# Fitting a minibinder to a plasmid stabilization protein

Let's begin with an arginine. It sits in a loop of our target, a plasmid stabilization protein from Elstera cyanobacteriorum, and it offers a partner both a positive charge and a long stem to lean on. Nearby lie hydrophobic side chains and exposed backbone. We approach this site with a helical minibinder of 91 residues.

The target: MGLAHRLLIRPVAETDLATLGDYLAARYGETVALGALSKIEHVAALITETPQLGRSLDEILQGIRCFPCGPSLIFYQVTDTAVDIVRVLDARRDWIKLLLSAL

The starting binder: NMSKKEKKKEEKEVIKELKKIFRKNIKKDPKDILNLFIEYLKKRGTKLALKFAKFLEKHPDVFIDQIEYAKRDKDPDKAIESLVKGFFENQ

The predicted pose of the binder on its target:
């Protein structure tokens, strides 16, 4: 009854996922790549059901939340109607710079 | 059937205690920390604590990753707060 949020994925985040999938498939094979992408899909669904699970990063960008998935960080925003996946980035990268450049 | 005031009090107590468990055990394997959270919630035994324990048990790989990342966070307490608040706000 209280499922008010849709899951939206920004074009740049779709590119992040495709790049991750291509990298993993080339390096570790398609089974590993699909497994990683499936885990991200599962976490995104959980975030959509429970949008407040991710840590707030308001100090960096108002309204941004972050949730880890394996070596990746899922960055998202929450509106009244949607959870909007902004980026999916490796936790070891300079993701603050990348996050701000994509917005 | 808990009032909104009683639910908020329960949430604050769970946040307080999970932060303590996390800080005391920060050097342990994230899986062990998650198990300590679940053990505390089961011992606490309130309806919401037991539901939260089941929530954590349903998605162990997800919450192991969250705990692992929280250990490296500049403000790890915020990650623990978000986990508890996220669950309780959906109740």
């Amino acid at each position: 009854m209280g499922l008010a949020h849709r899951l939206l994925i920004r074009p740049v985040a779709e590119t992040d996922l495709a790049t991750l999938g291509d990298y993993l498939a080339a390096r570790y094979g398609e089974t590993v790549a699909l497994g990683a992408l499936s885990k991200i899909e599962h976490v995104a669904a959980l975030i959509t059901e429970t949008p407040q699970l991710g840590r707030s990063l308001d100090e960096i960008l108002q309204g941004i939340r972050c949730f880890p998935c394996g070596p990746s960080l899922i960055f998202y925003q929450v509106t009244d109607t949607a959870v909007d996946i902004v980026r999916v980035l490796d936790a070891r990268r300079d993701w603050i710079k990348l996050l701000l450049s994509a917005l | 059937n808990m009032s909104k005031k009683e639910k908020k009090k329960e949430e604050k107590e769970v946040i307080k205690e999970l932060k303590k468990i996390f800080r005391k055990n920060i050097k342990k394997d994230p899986k062990d920390i998650l198990n300590l959270f679940i053990e505390y919630l089961k011992k606490r035994g309130t309806k919401l604590a037991l539901k939260f324990a089941k929530f954590l048990e349903k998605h162990p790989d997800v919450f192991i990753d969250q705990i692992e990342y929280a250990k490296r966070d500049k403000d790890p307490d915020k990650a623990i707060e978000s986990l508890v608040k996220g669950f309780f706000e959906n109740q």

Every structure and every shift in binding here comes from computation, and none has been checked by measurement.

At the start, binder helices 3 and 4 face the target's L46, L53 and F67, while helix 5 runs along the loop carrying that arginine, R55. Every replacement is in the binder, and we compare each variant with its parent, the best design up to that point.

## D to K at position 73, D to Y at position 75

Applied together, these replacements yield a far looser predicted binder, with no reliable placement on the target. The binder's loop residue D73 forms a salt bridge with target R55, which D75 only grazes. Lysine would turn that attraction into repulsion, a plausible cause, though we cannot separate it from the tyrosine's effect.

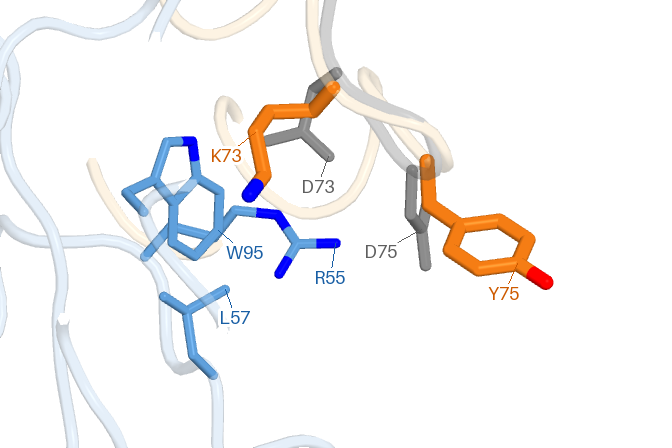
D to K at position 73 and D to Y at position 75, laid onto the parent's pose near target R55, with old side chains gray, new ones orange and target residues blue. Only one of the repeated predictions is pictured each time, with dashes for its possible hydrogen bonds; a bond that most other predictions lack is treated as absent in the text.

## F to L at position 55, D to Q at position 65

After these replacements, the binder is predicted to hold on much more loosely, and its pose is uncertain. In the parent, F55 of helix 3 rests on target L46 and L53, while D65 of helix 4 pairs with target K39 and hydrogen-bonds to the G70 backbone. Leucine is smaller and glutamine uncharged, so either could be responsible.

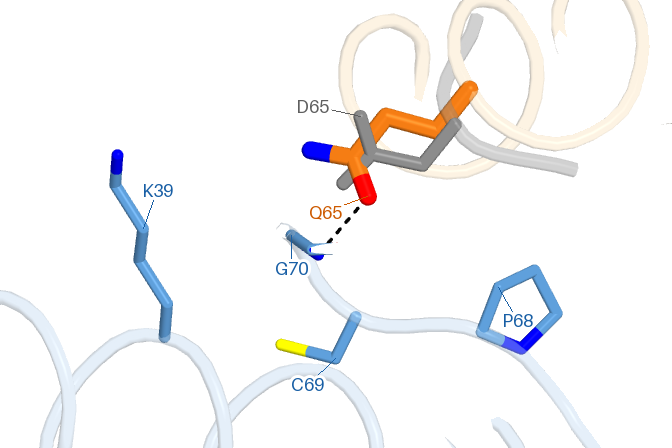
D to Q at position 65, beside target K39 and G70.

## S to E at position 82

With this replacement, predicted binding comes out far weaker than for the parent. S82, on binder helix 5, hydrogen-bonds to the backbone of target G54. Glutamate lies against R55 instead, without a salt bridge, and binder N90 loses its bond to the target's E49 backbone. Perhaps glutamate is too long to sit this close to the loop.

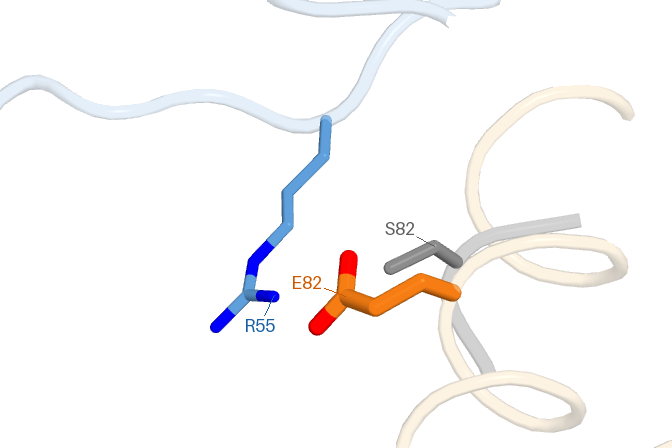
S to E at position 82 near target R55, with the old binder laid onto the new pose.

## K to N at position 78

Computed affinity following this replacement turns out lower. The binder's K78, on helix 5, lies against target R55, which the shorter asparagine hardly reaches. N90's bond to the target's E49 backbone disappears here too. Lysine's long carbon chain seems useful, even beside another positive charge.

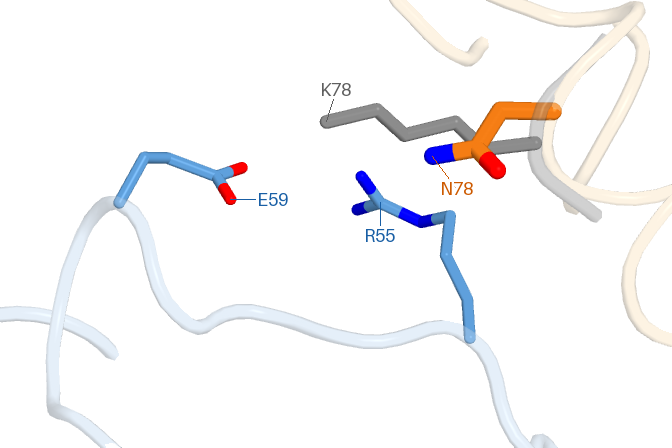
K to N at position 78, with target R55 and E59.

## N to K at position 90

This replacement probably improves binding, by the prediction. N90, at the end of binder helix 5, hydrogen-bonds to target T50 and the E49 backbone. Lysine gives up those bonds and simply rests against T50, so the contacts don't explain the gain. We carry K90 forward.

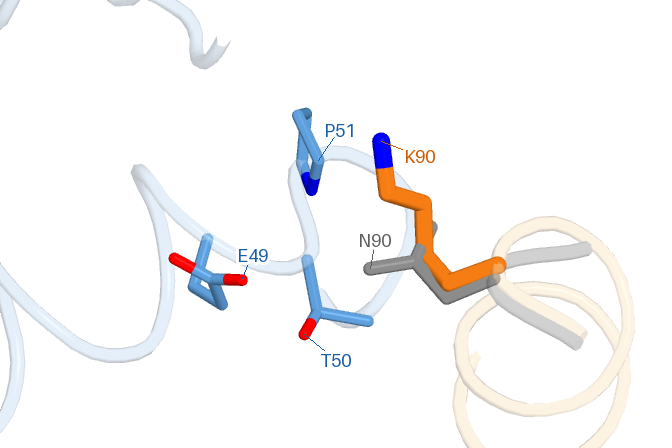
N to K at position 90, beside target E49 and T50.

## S to D at position 82

This replacement yields a binder predicted to be roughly equivalent to the parent. Aspartate loses serine's bond to target G54, but bonds to the S56 backbone and leans on R55. Elsewhere, binder F63 meets target L53, and K90 bonds to the E49 backbone. The gains may offset the loss, and we keep serine.

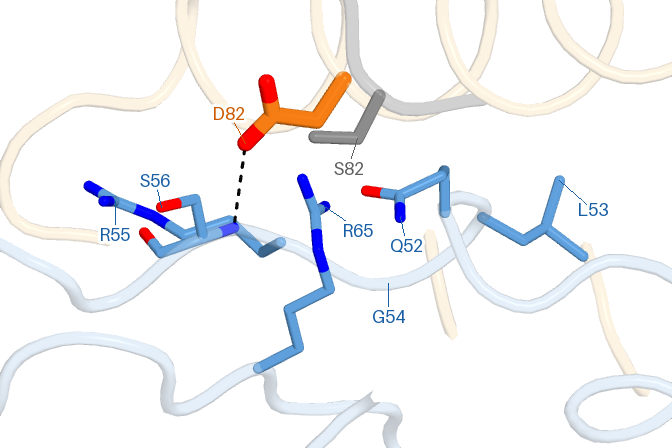
S to D at position 82, along target G54, R55 and S56.

## H to V at position 59

After this replacement, the modelled binder holds on far more loosely and has no dependable pose. In the parent, H59 reaches from a binder loop to hydrogen-bond with target H42 and cover L46. Valine is shorter and its side chain cannot hydrogen-bond, so it probably fills neither role.

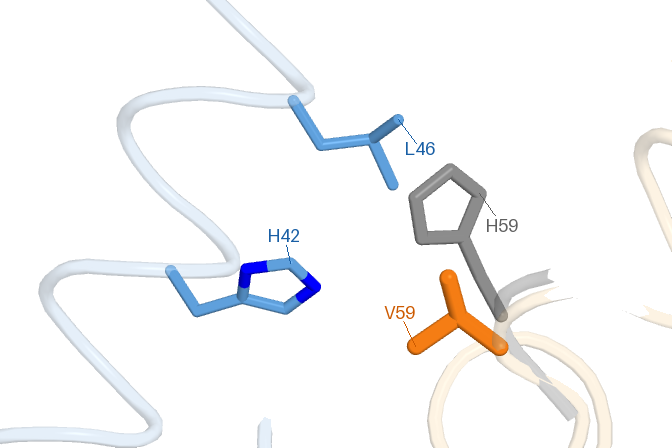
H to V at position 59, facing target H42 and L46.

## Y to K at position 69, D to S at position 75

With this pair, computed binding comes out much weaker, and the complex cannot be placed with confidence. Y69, on binder helix 4, lays its ring against target P68 and L73, whereas D75 just brushes R55. A charged chain on that nonpolar patch is the likelier problem, although the replacements come together.

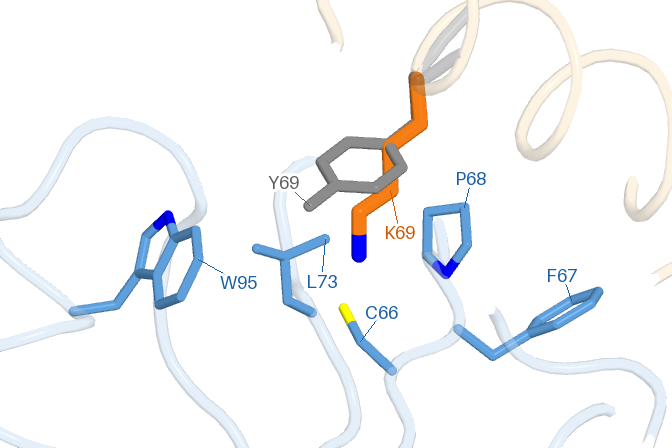
Y to K at position 69, laid onto the parent's pose near target P68 and L73.

## Q to M at position 66

Predicted affinity following this replacement turns out higher. Q66, on binder helix 4, touches target F67 and P68 and hydrogen-bonds to the L53 backbone. Methionine keeps only the contact with F67. Presumably a flexible, nonpolar chain suits this greasy spot better than an amide, which is costly to strip of water. M66 joins K90 in the parent.

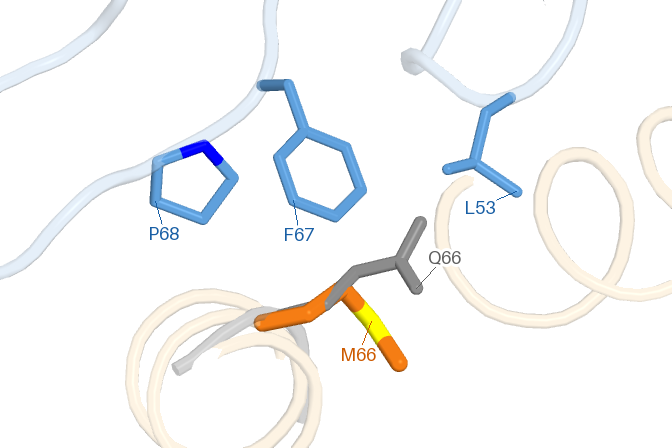
Q to M at position 66, among target L53, F67 and P68.

## E to R at position 89

This replacement probably makes little difference to computed binding. E89, on binder helix 5, rests against target Q52, and arginine only skims it. With a neutral neighbor, charge appears unimportant here. The parent stays.

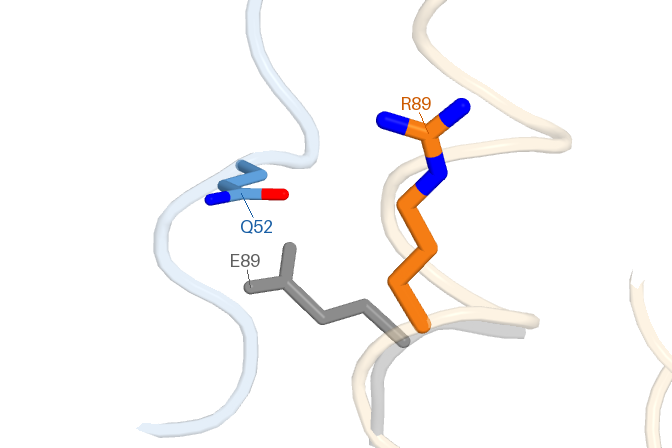
E to R at position 89, next to target Q52.

## G to R at position 86

This replacement yields a much looser predicted binder, with no trustworthy pose. G86 sits where binder helix 5 passes target T50, Q52 and L53, making only light contact. That could look like room to grow, but glycine's lack of a side chain may be what lets the helix come so close.

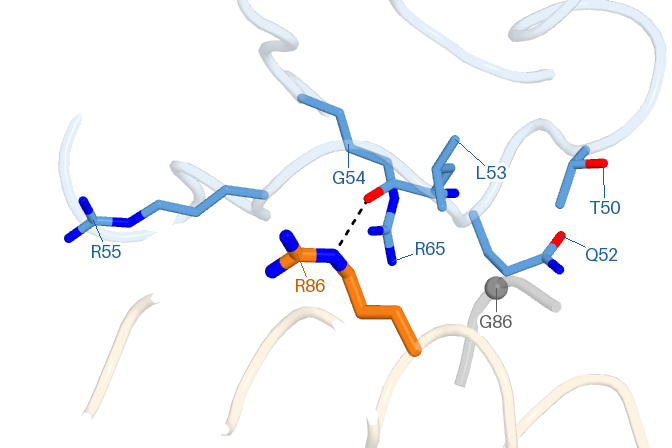
G to R at position 86, near target T50, Q52 and L53.

## D to L at position 75

After this replacement, the binder is expected to hold on about as tightly as the parent does. Leucine settles against target R55, which aspartate only grazes, and binder K78 gains a salt bridge with target E59. The added contacts bring no clear benefit, so D75 stays.

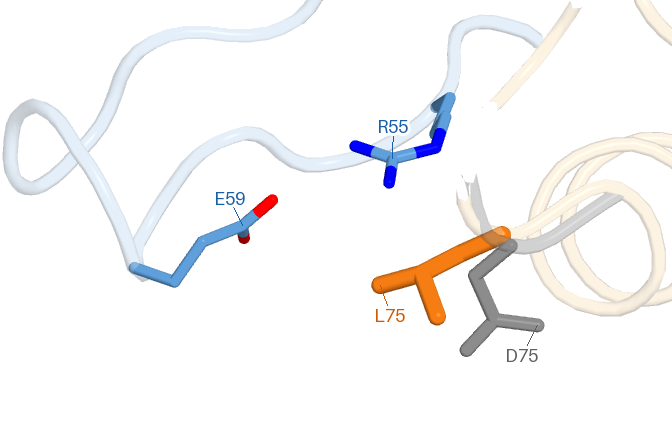
D to L at position 75, with target R55 and E59.

## S to M at position 82

With this replacement, predicted binding comes out far weaker, and the pose becomes unreliable. In this parent, binder S82 lightly touches the target loop from Q52 to S56, along with R65. Methionine, like glutamate, is probably too long for such close quarters.

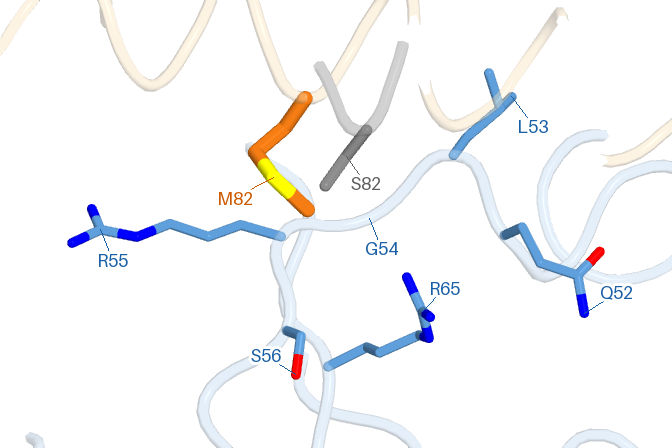
S to M at position 82, by the target's Q52 to S56 loop and R65.

## D to R at position 75

Computed affinity following this replacement turns out essentially unchanged. Where aspartate skims target R55, arginine lies against it, bringing like charges together. Contact and repulsion may cancel, or this loop position may simply matter little. We keep the parent.

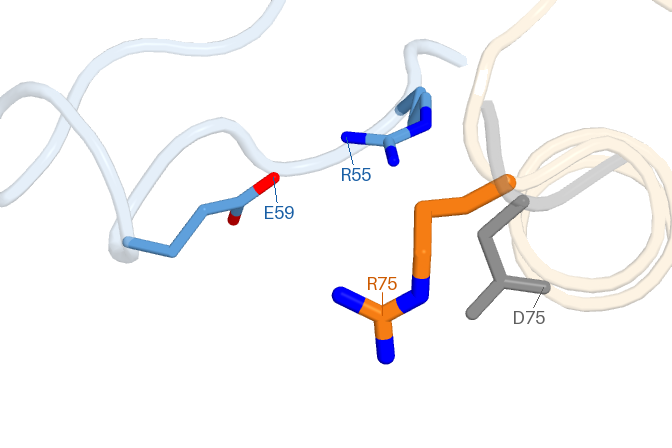
D to R at position 75, near target R55 and E59.

## F to L at position 55, L to R at position 83

This pair probably impairs binding severely, according to a prediction that finds no convincing pose. Leucine again removes the binder's ring from target L46 and L53, and arginine puts a charge where L83, on helix 5, brushes L53. Both could spoil hydrophobic packing, but we never see either alone.

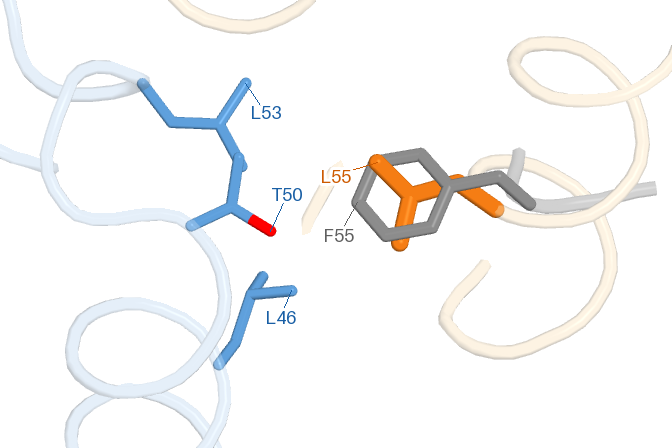
F to L at position 55, facing target L46, T50 and L53.

## E to N at position 89

This replacement yields a predicted binder on a par with the parent. Asparagine rests against target Q52 as glutamate does, while binder K90 trades its contact with target T50 for a bond to the E49 backbone. Position 89 again looks tolerant, and E89 stays.

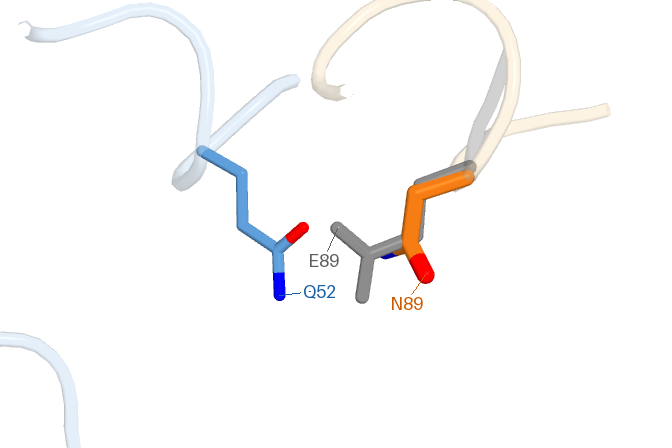
E to N at position 89, beside target Q52.

## Y to F at position 69, A to S at position 79

After these replacements, the binder is predicted to hold on more tightly than the parent does. Without its hydroxyl, the ring at 69 keeps target P68 and L73 and also reaches R55 and C66. On helix 5, S79 grazes target R55 just as alanine does. The contacts point toward a better-seated ring, but neither replacement is isolated, and both go forward.

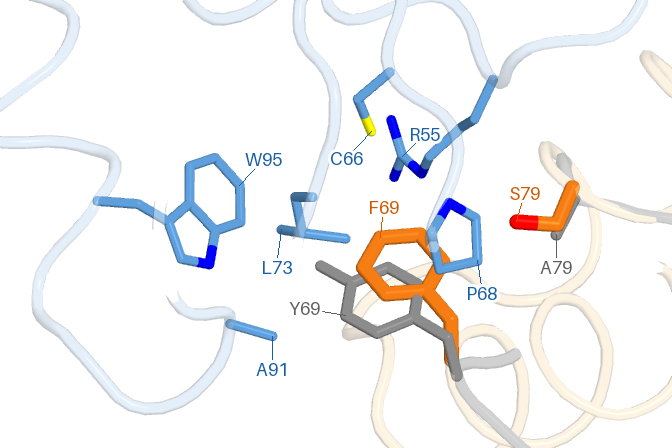
Y to F at position 69 and A to S at position 79, with target R55, C66, P68 and L73.

## S to N at position 82

With this replacement, computed binding comes out weaker. Asparagine exchanges serine's bond to the target's G54 backbone for one to S56 and presses against G54 and R55, while binder F63 loses target L53. The similarly sized aspartate gains that L53 contact in an earlier parent, so size alone cannot explain this position. Serine stays.

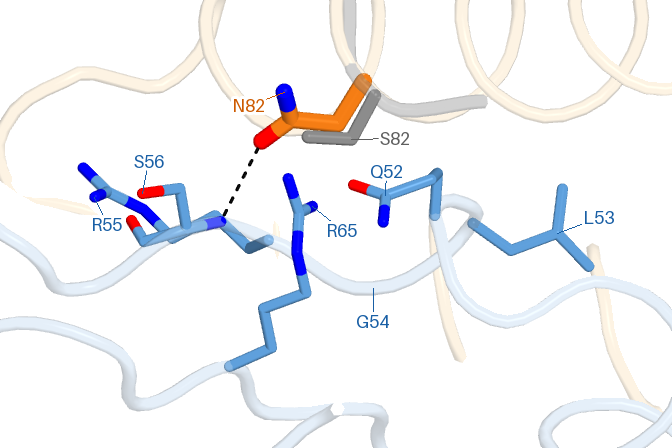
S to N at position 82, along target G54, R55 and S56.

## F to E at position 63, D to E at position 65

Predicted affinity following this pair turns out far lower, with no credible pose. F63, on binder helix 4, lies against target L53 and F67, a poor setting for glutamate's charge. At 65 the charge survives, but the longer chain may misalign the bonds to target K39 and G70. We cannot apportion the loss.

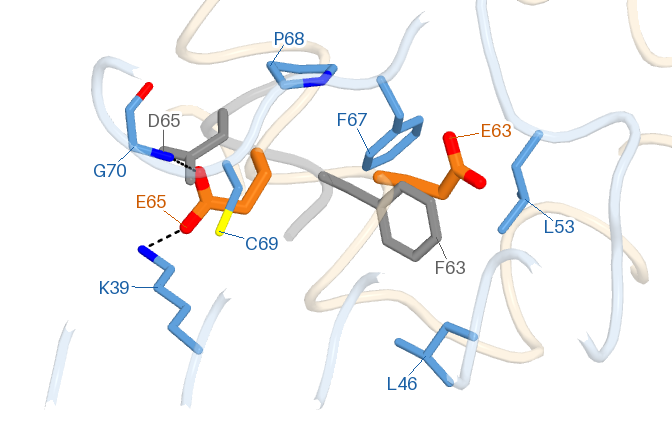
F to E at position 63 and D to E at position 65, with target K39, L53, F67 and G70.

## What this target wants from a binder

Our best design carries M66, F69, S79 and K90. It is predicted to bind far better than the start, with a confidently modelled interface.

Its sequence: NMSKKEKKKEEKEVIKELKKIFRKNIKKDPKDILNLFIEYLKKRGTKLALKFAKFLEKHPDVFIDMIEFAKRDKDPDKSIESLVKGFFEKQ

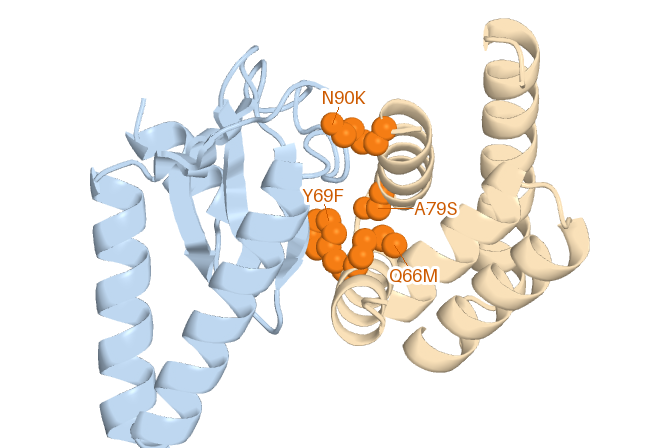
The whole final complex, with the target pale blue, the binder pale orange and side chains that differ from the start as orange spheres.

The predictions favor a hydrophobic center. Binder F55, V62, F63 and M66 cover the target's L46, L53 and F67, with H59 alongside and the ring of F69 on P68 and L73. Methionine beats glutamine at 66, while the evidence for rings at 55, 63 and 69 comes from paired replacements, and V62 is untested.

Around that center, the modelled interface pairs charges: binder D65 with target K39, D73 with R55, and K78 with E59. The aspartates are only ever replaced in pairs, but look worth keeping. Long lysines are preferred to asparagines at 78 and 90, while 75 and 89 tolerate variety.

Where helix 5 hugs the target's loop, the predictions favor small residues: glycine at 86, and serine at 82, where aspartate does about as well. They argue against long side chains at these two positions, against valine in place of H59 and, more tentatively, against charges in the hydrophobic center or a positive residue at 73.